Engineer: The target is a rhodanese-like domain-containing protein from Actinomycetes: MGDGVAPEELAAVQAGGALVVDIRPVEQRRREGELPGAVVVDRNVLEWRLDPTSPYRLPGADDAERRVVLVCNEGYGSSLAAHTLQQLGLVNATDLCGGYQAWLAVRG

The starting minibinder has 86 residues: MAKRRKRERRISEERLYRIKSRALRRLAEETGTGPYFEDPEVSEEFFSEVDEEIEELEDIDSPERIKAAVKRVHEPFMRRLLRRLQ

Predicted complex (target, then binder):
Amino acid sequence: MGDGVAPEELAAVQAGGALVVDIRPVEQRRREGELPGAVVVDRNVLEWRLDPTSPYRLPGADDAERRVVLVCNEGYGSSLAAHTLQQLGLVNATDLCGGYQAWLAVRG
Amino acid sequence: MAKRRKRERRISEERLYRIKSRALRRLAEETGTGPYFEDPEVSEEFFSEVDEEIEELEDIDSPERIKAAVKRVHEPFMRRLLRRLQ
């Protein structure tokens, strides 16, 4: 439960302005498919790329209030990563419940 | 001292991630190489090589050895990358 985004809600949340970040490795994305509209970030540099004070931050990562939805394959790693981002001050960081696989099961 | 079962492969994934990630961030800031790691394929290749270095360490509880592994990989990796981009 908690503050994760349900797969059925993802499109609306993205249209509402959330930054959707896919942290799946390249090989996994090639094998299983892309998540439309997501920005891809390697999880190993995630803290760095989403730090609002970093000169290497993603476009749109300069607003600590912006909603960020992290996507891993099945939801396990993204919950931990979201917690890390919250510690950096991204108070609205969260994840996609069940990850890419759950989204894929609901549609595309 | 009997640590093989618990310590090997059981170190926190979060702790390992933080040490590796912050070590690269510091090197990238010091050397001006940060923009190259904006490409997910580049950063994944880099950390794959770092992970190979770390797999050879007997003591994965050592932040200093993990940071050293990141540093050892960084310069040769950047040399290969820059040759590719020319």

Where do they meet?

Analyst: Binder helix 1 lies along target R43, N44 and W48, with salt bridges to E47 and D51. Helix 2 and the following loop cover target W48, R49 and Y56, while helix 3 meets V26, V40, D42 and V45. All structures and outcomes here are computed predictions, not laboratory measurements.

Engineer: With that binder as the reference, what does R18H+E44M do?

Analyst: It ranks far worse, with no reliable placement on the target. In the reference, binder R18 hydrogen-bonds to target Q87, and binder E44 to the backbone of target V26. Methionine probably cannot replace that polar side chain.

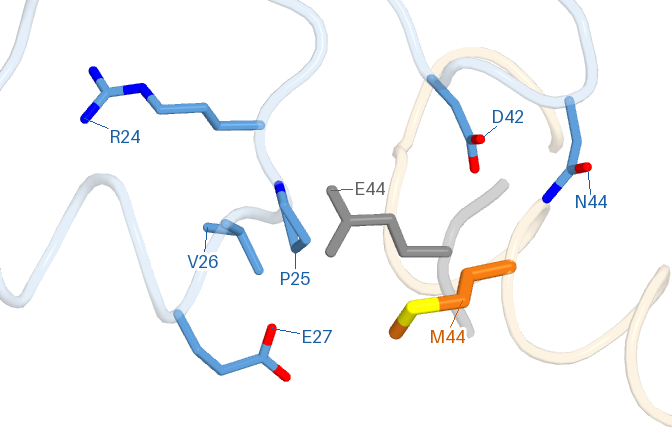
E44M near target P25, V26 and D42, with the old side chain gray, the new one orange and target residues blue. Throughout, dashed lines are the polar contacts of just the one model drawn; a bond that most other predictions lack is treated as absent in the text.

Engineer: What about E13P+R25N+E29L?

Analyst: The modelled interface deteriorates sharply. Binder position 25 trades packing on target W48 and a salt bridge to D51 for contact with P55. Binder P13 grazes target T84 and may distort helix 1, while the new leucine finds no steady partner.

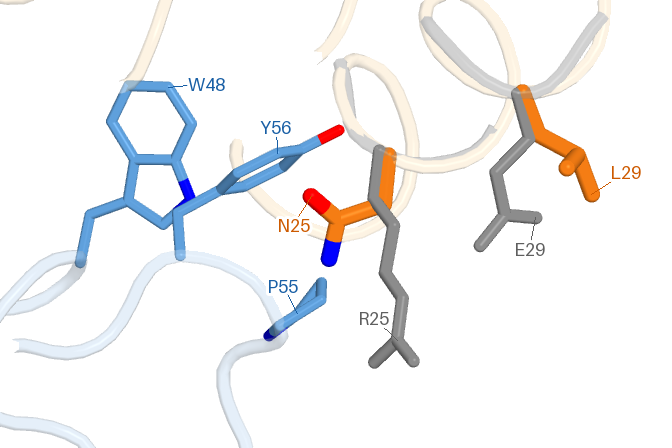
R25N and E29L near target W48, P55 and Y56, with the old binder laid onto the new pose.

Engineer: And R10K+R15E+P63E+R65Q?

Analyst: It is predicted to be neutral. None of these positions steadily touches the target, before or after. Binder R18 loses its bond to target Q87, which suggests that bond is dispensable.

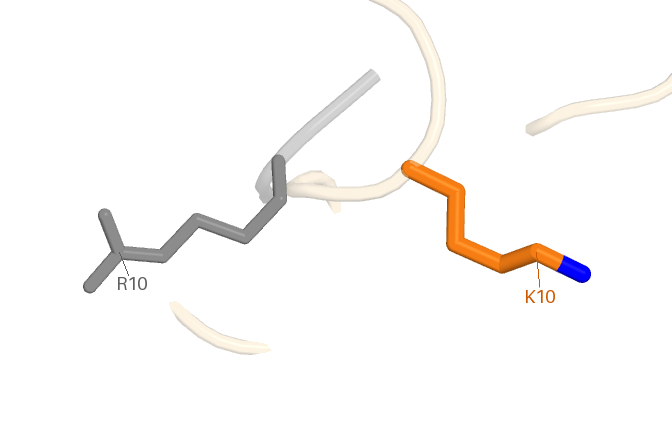
R10K, with no target residue close enough to draw.

Engineer: How does S43Q+H74F fare?

Analyst: It comes out far behind, without a dependable pose. Binder S43 on helix 3 originally packs against and hydrogen-bonds to target D42, where glutamine may be too long. Binder H74 has no steady contact, but replacing it could affect the fold.

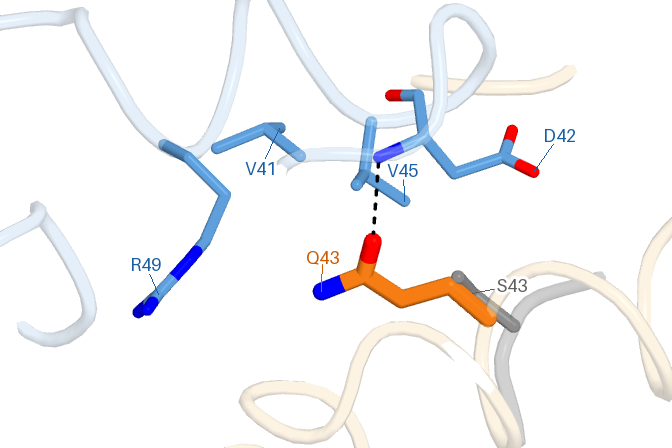
S43Q beside target V41, D42, V45 and R49.

Engineer: What happens with S21I+F37V+P40V+E44F?

Analyst: The prediction is strongly deleterious, and the binder's placement becomes uncertain. The mutations remove polar side chains that bond to the backbone of target N44 and V26, plus a ring against W48. Any of these losses could matter.

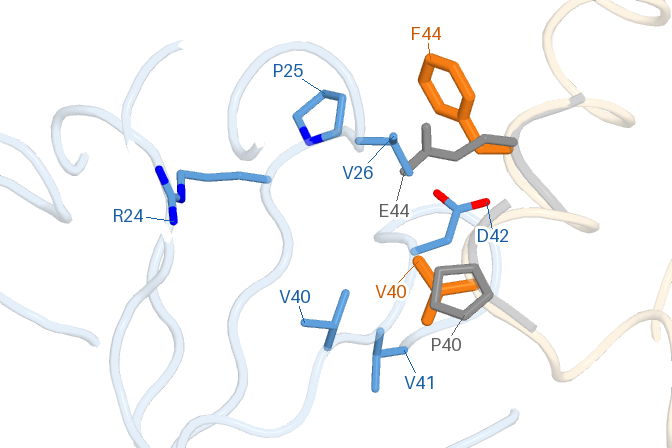
E44F and P40V near target V26, V40 and D42, with the mutant laid onto the earlier pose.

Engineer: And E14L+R25H+F37Y+E38D?

Analyst: This ranks far worse too, with no trustworthy pose to inspect. Binder R25, F37 and E38 normally cover target W48 and R49, so changing them together plausibly disrupts that patch.

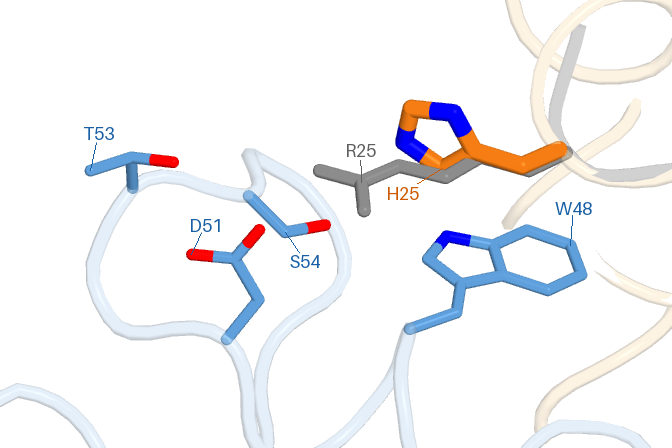
R25H near target W48 and D51, with the mutant laid onto the earlier pose.

Engineer: What about R22F+L24M+P35G+F37R?

Analyst: It is predicted to diminish binding greatly, and no convincing complex emerges. Binder L24 and F37 provide hydrophobic cover for target W48, and binder P35 rests on target Y56. A charged arginine and a flexible glycine may suit that aromatic surface poorly.

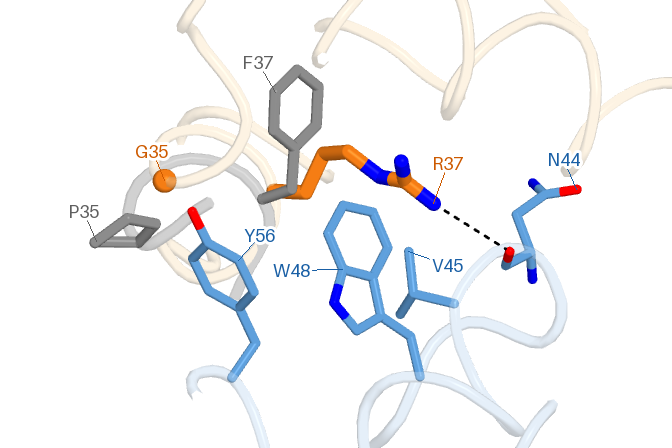
F37R and P35G near target V45, W48 and Y56.

Engineer: How about L24A+A28L+P35E+S43Q?

Analyst: It ranks worse. Binder L28 keeps contact with target W48, but the small A24 hardly reaches it, and binder E35 only skims target Y56. Binder Q43 bonds to the backbone of target D42 and adds packing on V45, apparently without making up the deficit.

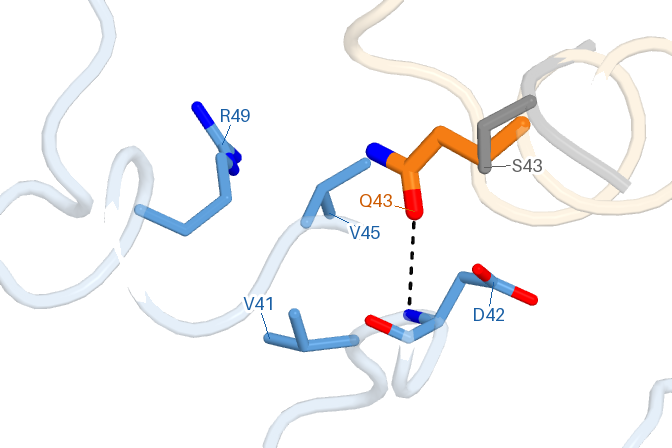
S43Q among target V41, D42, V45 and R49.

Engineer: And E38A+P40Q+S43Q?

Analyst: It falls far behind in the prediction. Alanine in the binder's loop nearly loses target R49, while the glutamines contact target V40, D42 and V45. New salt bridges to target R43 and R29 appear as the one to R30 goes, so added polar contacts do not guarantee a better rank.

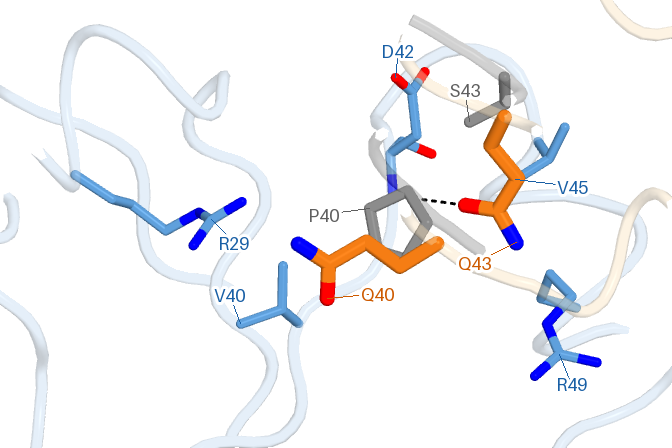
S43Q and P40Q near target R29, V40, D42 and V45.

Engineer: What does K20N+R22E+E41M do?

Analyst: The ranking is essentially unchanged. Binder N20 gains a hydrogen bond to target N44, and binder M41 settles against target V26. Salt bridges to target E47 and R30 disappear, so they either matter little or are compensated.

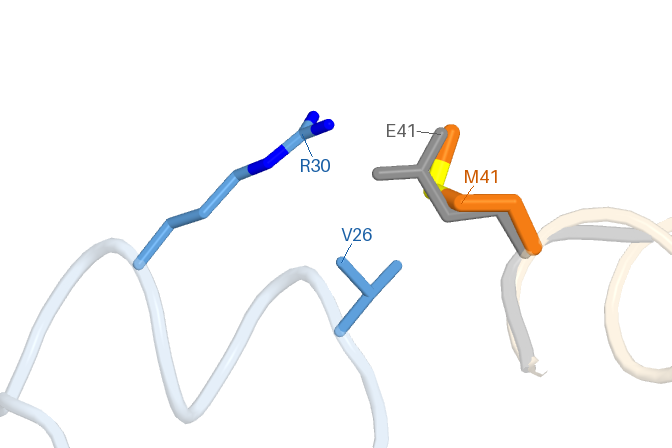
E41M near target V26 and R30.

Engineer: And R25V+E38W+E44W?

Analyst: The mutant ranks far worse and has no well-defined pose. Valine lacks arginine's reach toward target W48 and D51, and the tryptophans may be too bulky beside target R49 and V26.

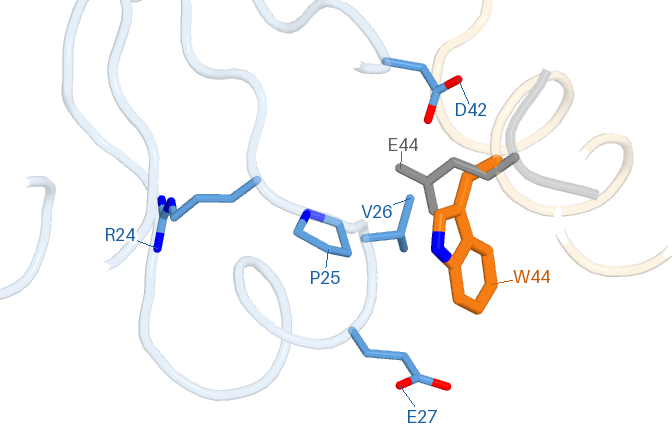
E44W near target P25, V26 and D42.

Engineer: What about L24F+P35E?

Analyst: The modelled interface improves, making this the reference. On binder helix 1, F24 spans target V45 and W48, where leucine packs against W48 alone. Binder E35 only brushes target Y56, so the broader ring is the likelier contributor, though neither mutation is isolated.

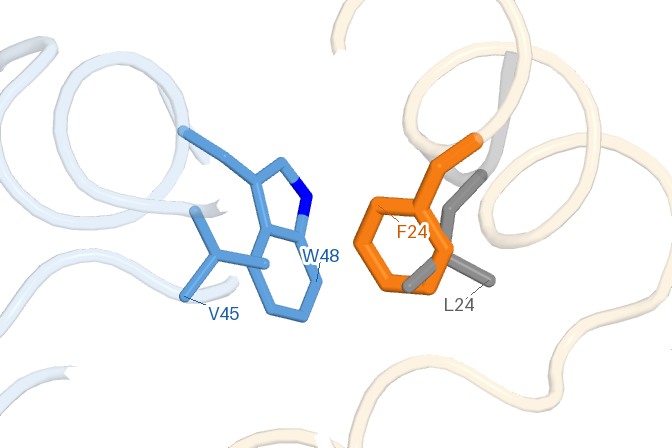
L24F beside target V45 and W48.

Engineer: How does Y17F+E38D compare?

Analyst: It comes out far behind the new reference. Binder F17 lacks the hydroxyl but rests on target R43 and N44. The shorter binder D38 swaps packing on target R49 and Y56 for a salt bridge to R49, hinting that coverage matters more here than charge pairing.

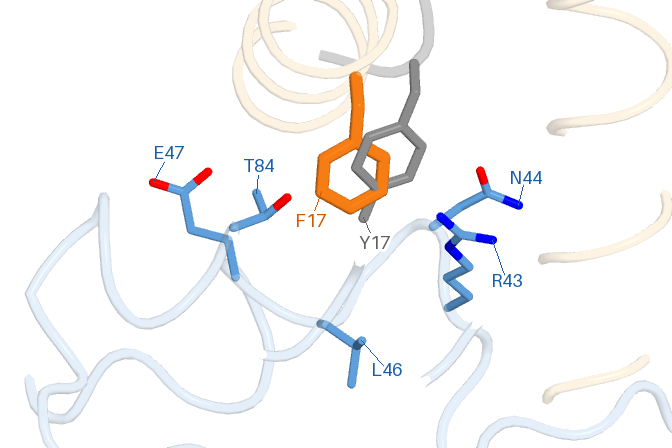
Y17F near target R43, N44 and E47.

Engineer: And K3R+R5P+L16F+E38P?

Analyst: It is predicted to boost binding and becomes the reference. Of the new residues, only binder P38 steadily touches the target, keeping R49 and Y56 and adding W48. Proline's nonpolar ring may fit these aromatics while stiffening the loop, although the other mutations could help indirectly.

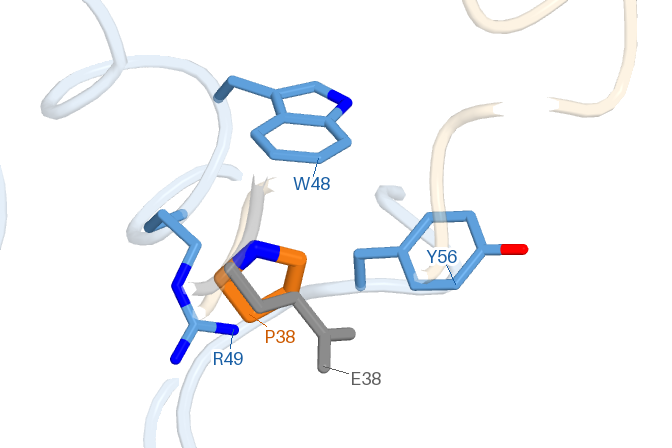
E38P beside target W48, R49 and Y56.

Engineer: What happens with R18N+E44Q+F47L?

Analyst: The modelled interface deteriorates badly. Binder Q44 loses the backbone bond to target V26, and binder L47 keeps target N44 but gives up V45, suggesting a loosened helix 3. Binder position 18 stays marginal, near target T84.

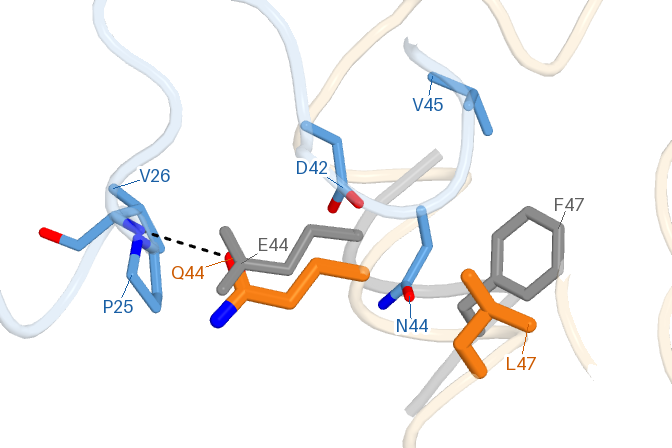
E44Q and F47L near target V26, D42, N44 and V45.

Engineer: And R25M+P38Y?

Analyst: It ranks worse. Binder M25 retains target W48 but cannot form the salt bridge to D51. Binder Y38 touches the same residues as proline, so the cost may lie in the lost charge or a more flexible loop.

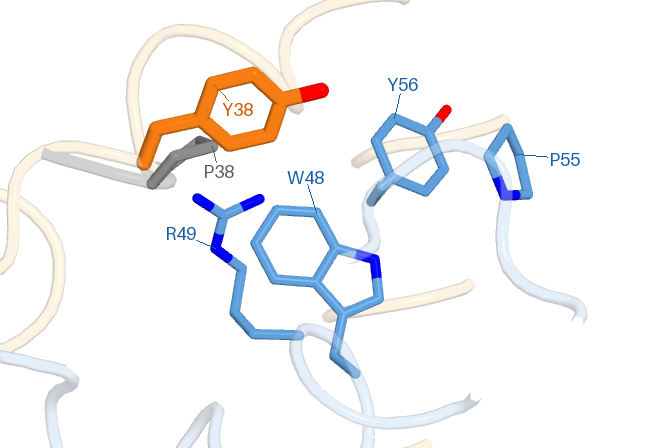
P38Y near target W48, R49 and Y56.

Engineer: What about R25Q+E44Q?

Analyst: It comes out level, and the reference stays. Binder Q25 keeps target W48 without the D51 salt bridge, so that bridge appears nonessential. Here binder Q44 preserves the backbone bond to target V26 and adds a bond to E27, so glutamine can be tolerated.

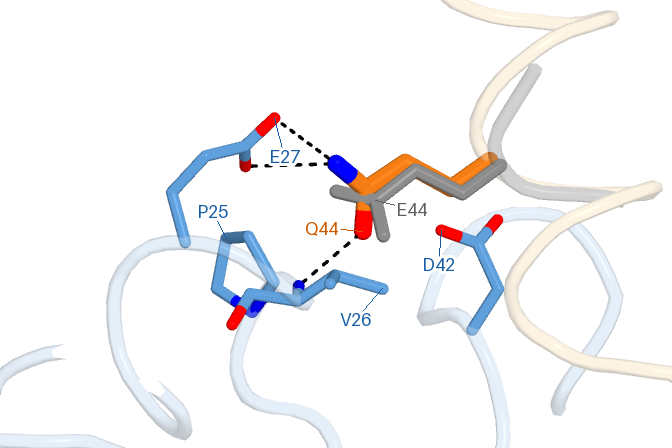
E44Q near target P25, V26, E27 and D42.

Engineer: How does S21G+R22Q+P40V fare?

Analyst: It is predicted to be beneficial and becomes the reference. Binder G21 only grazes target N44, binder Q22 has no steady partner, and valine replaces proline against target V40. Those contacts explain little, but binder E44 gains a salt bridge to target R29 and a backbone bond to D42, perhaps because helix 3 sits differently.

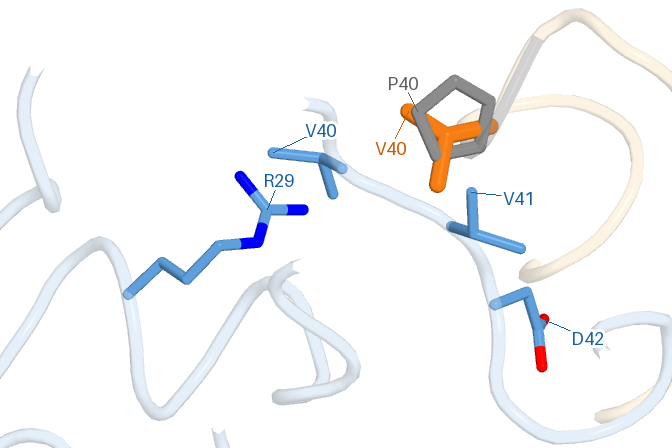
P40V near target R29, V40, V41 and D42.

Engineer: Which design is best overall?

Analyst: The one carrying K3R+R5P+L16F+S21G+R22Q+L24F+P35E+E38P+P40V, which ranks far better than the start and has a confidently predicted interface: MARRPKRERRISEERFYRIKGQAFRRLAEETGTGEYFPDVEVSEEFFSEVDEEIEELEDIDSPERIKAAVKRVHEPFMRRLLRRLQ

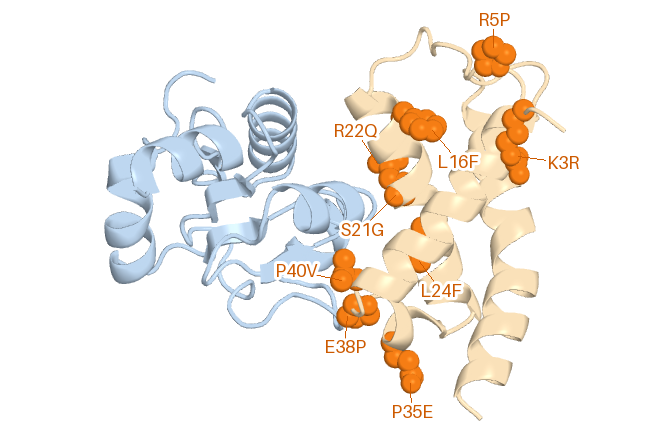
The final complex, with the target pale blue, the binder pale orange and side chains that differ from the start as orange spheres.

Engineer: What does this target want from a binder?

Analyst: The predictions favor close, largely nonpolar cover over target V45, W48, R49 and Y56, supplied by aromatics at binder positions 24, 37 and 47 and proline at 38. Binder position 25 suits a long side chain that reaches target W48, such as arginine or glutamine. Binder Y17 packs against target R43 and N44, with polar support from binder E14 and K20.

On binder helix 3, they favor valine at 40, a small serine at 43, and glutamate, or sometimes glutamine, at 44 to bond with the backbone of target V26.

Mutants with hydrophobic residues at binder position 44, glutamine at 43, shorter side chains at 24 or 47, or replacements for F37 all rank worse. Because the mutations come in groups, these preferences remain inferences.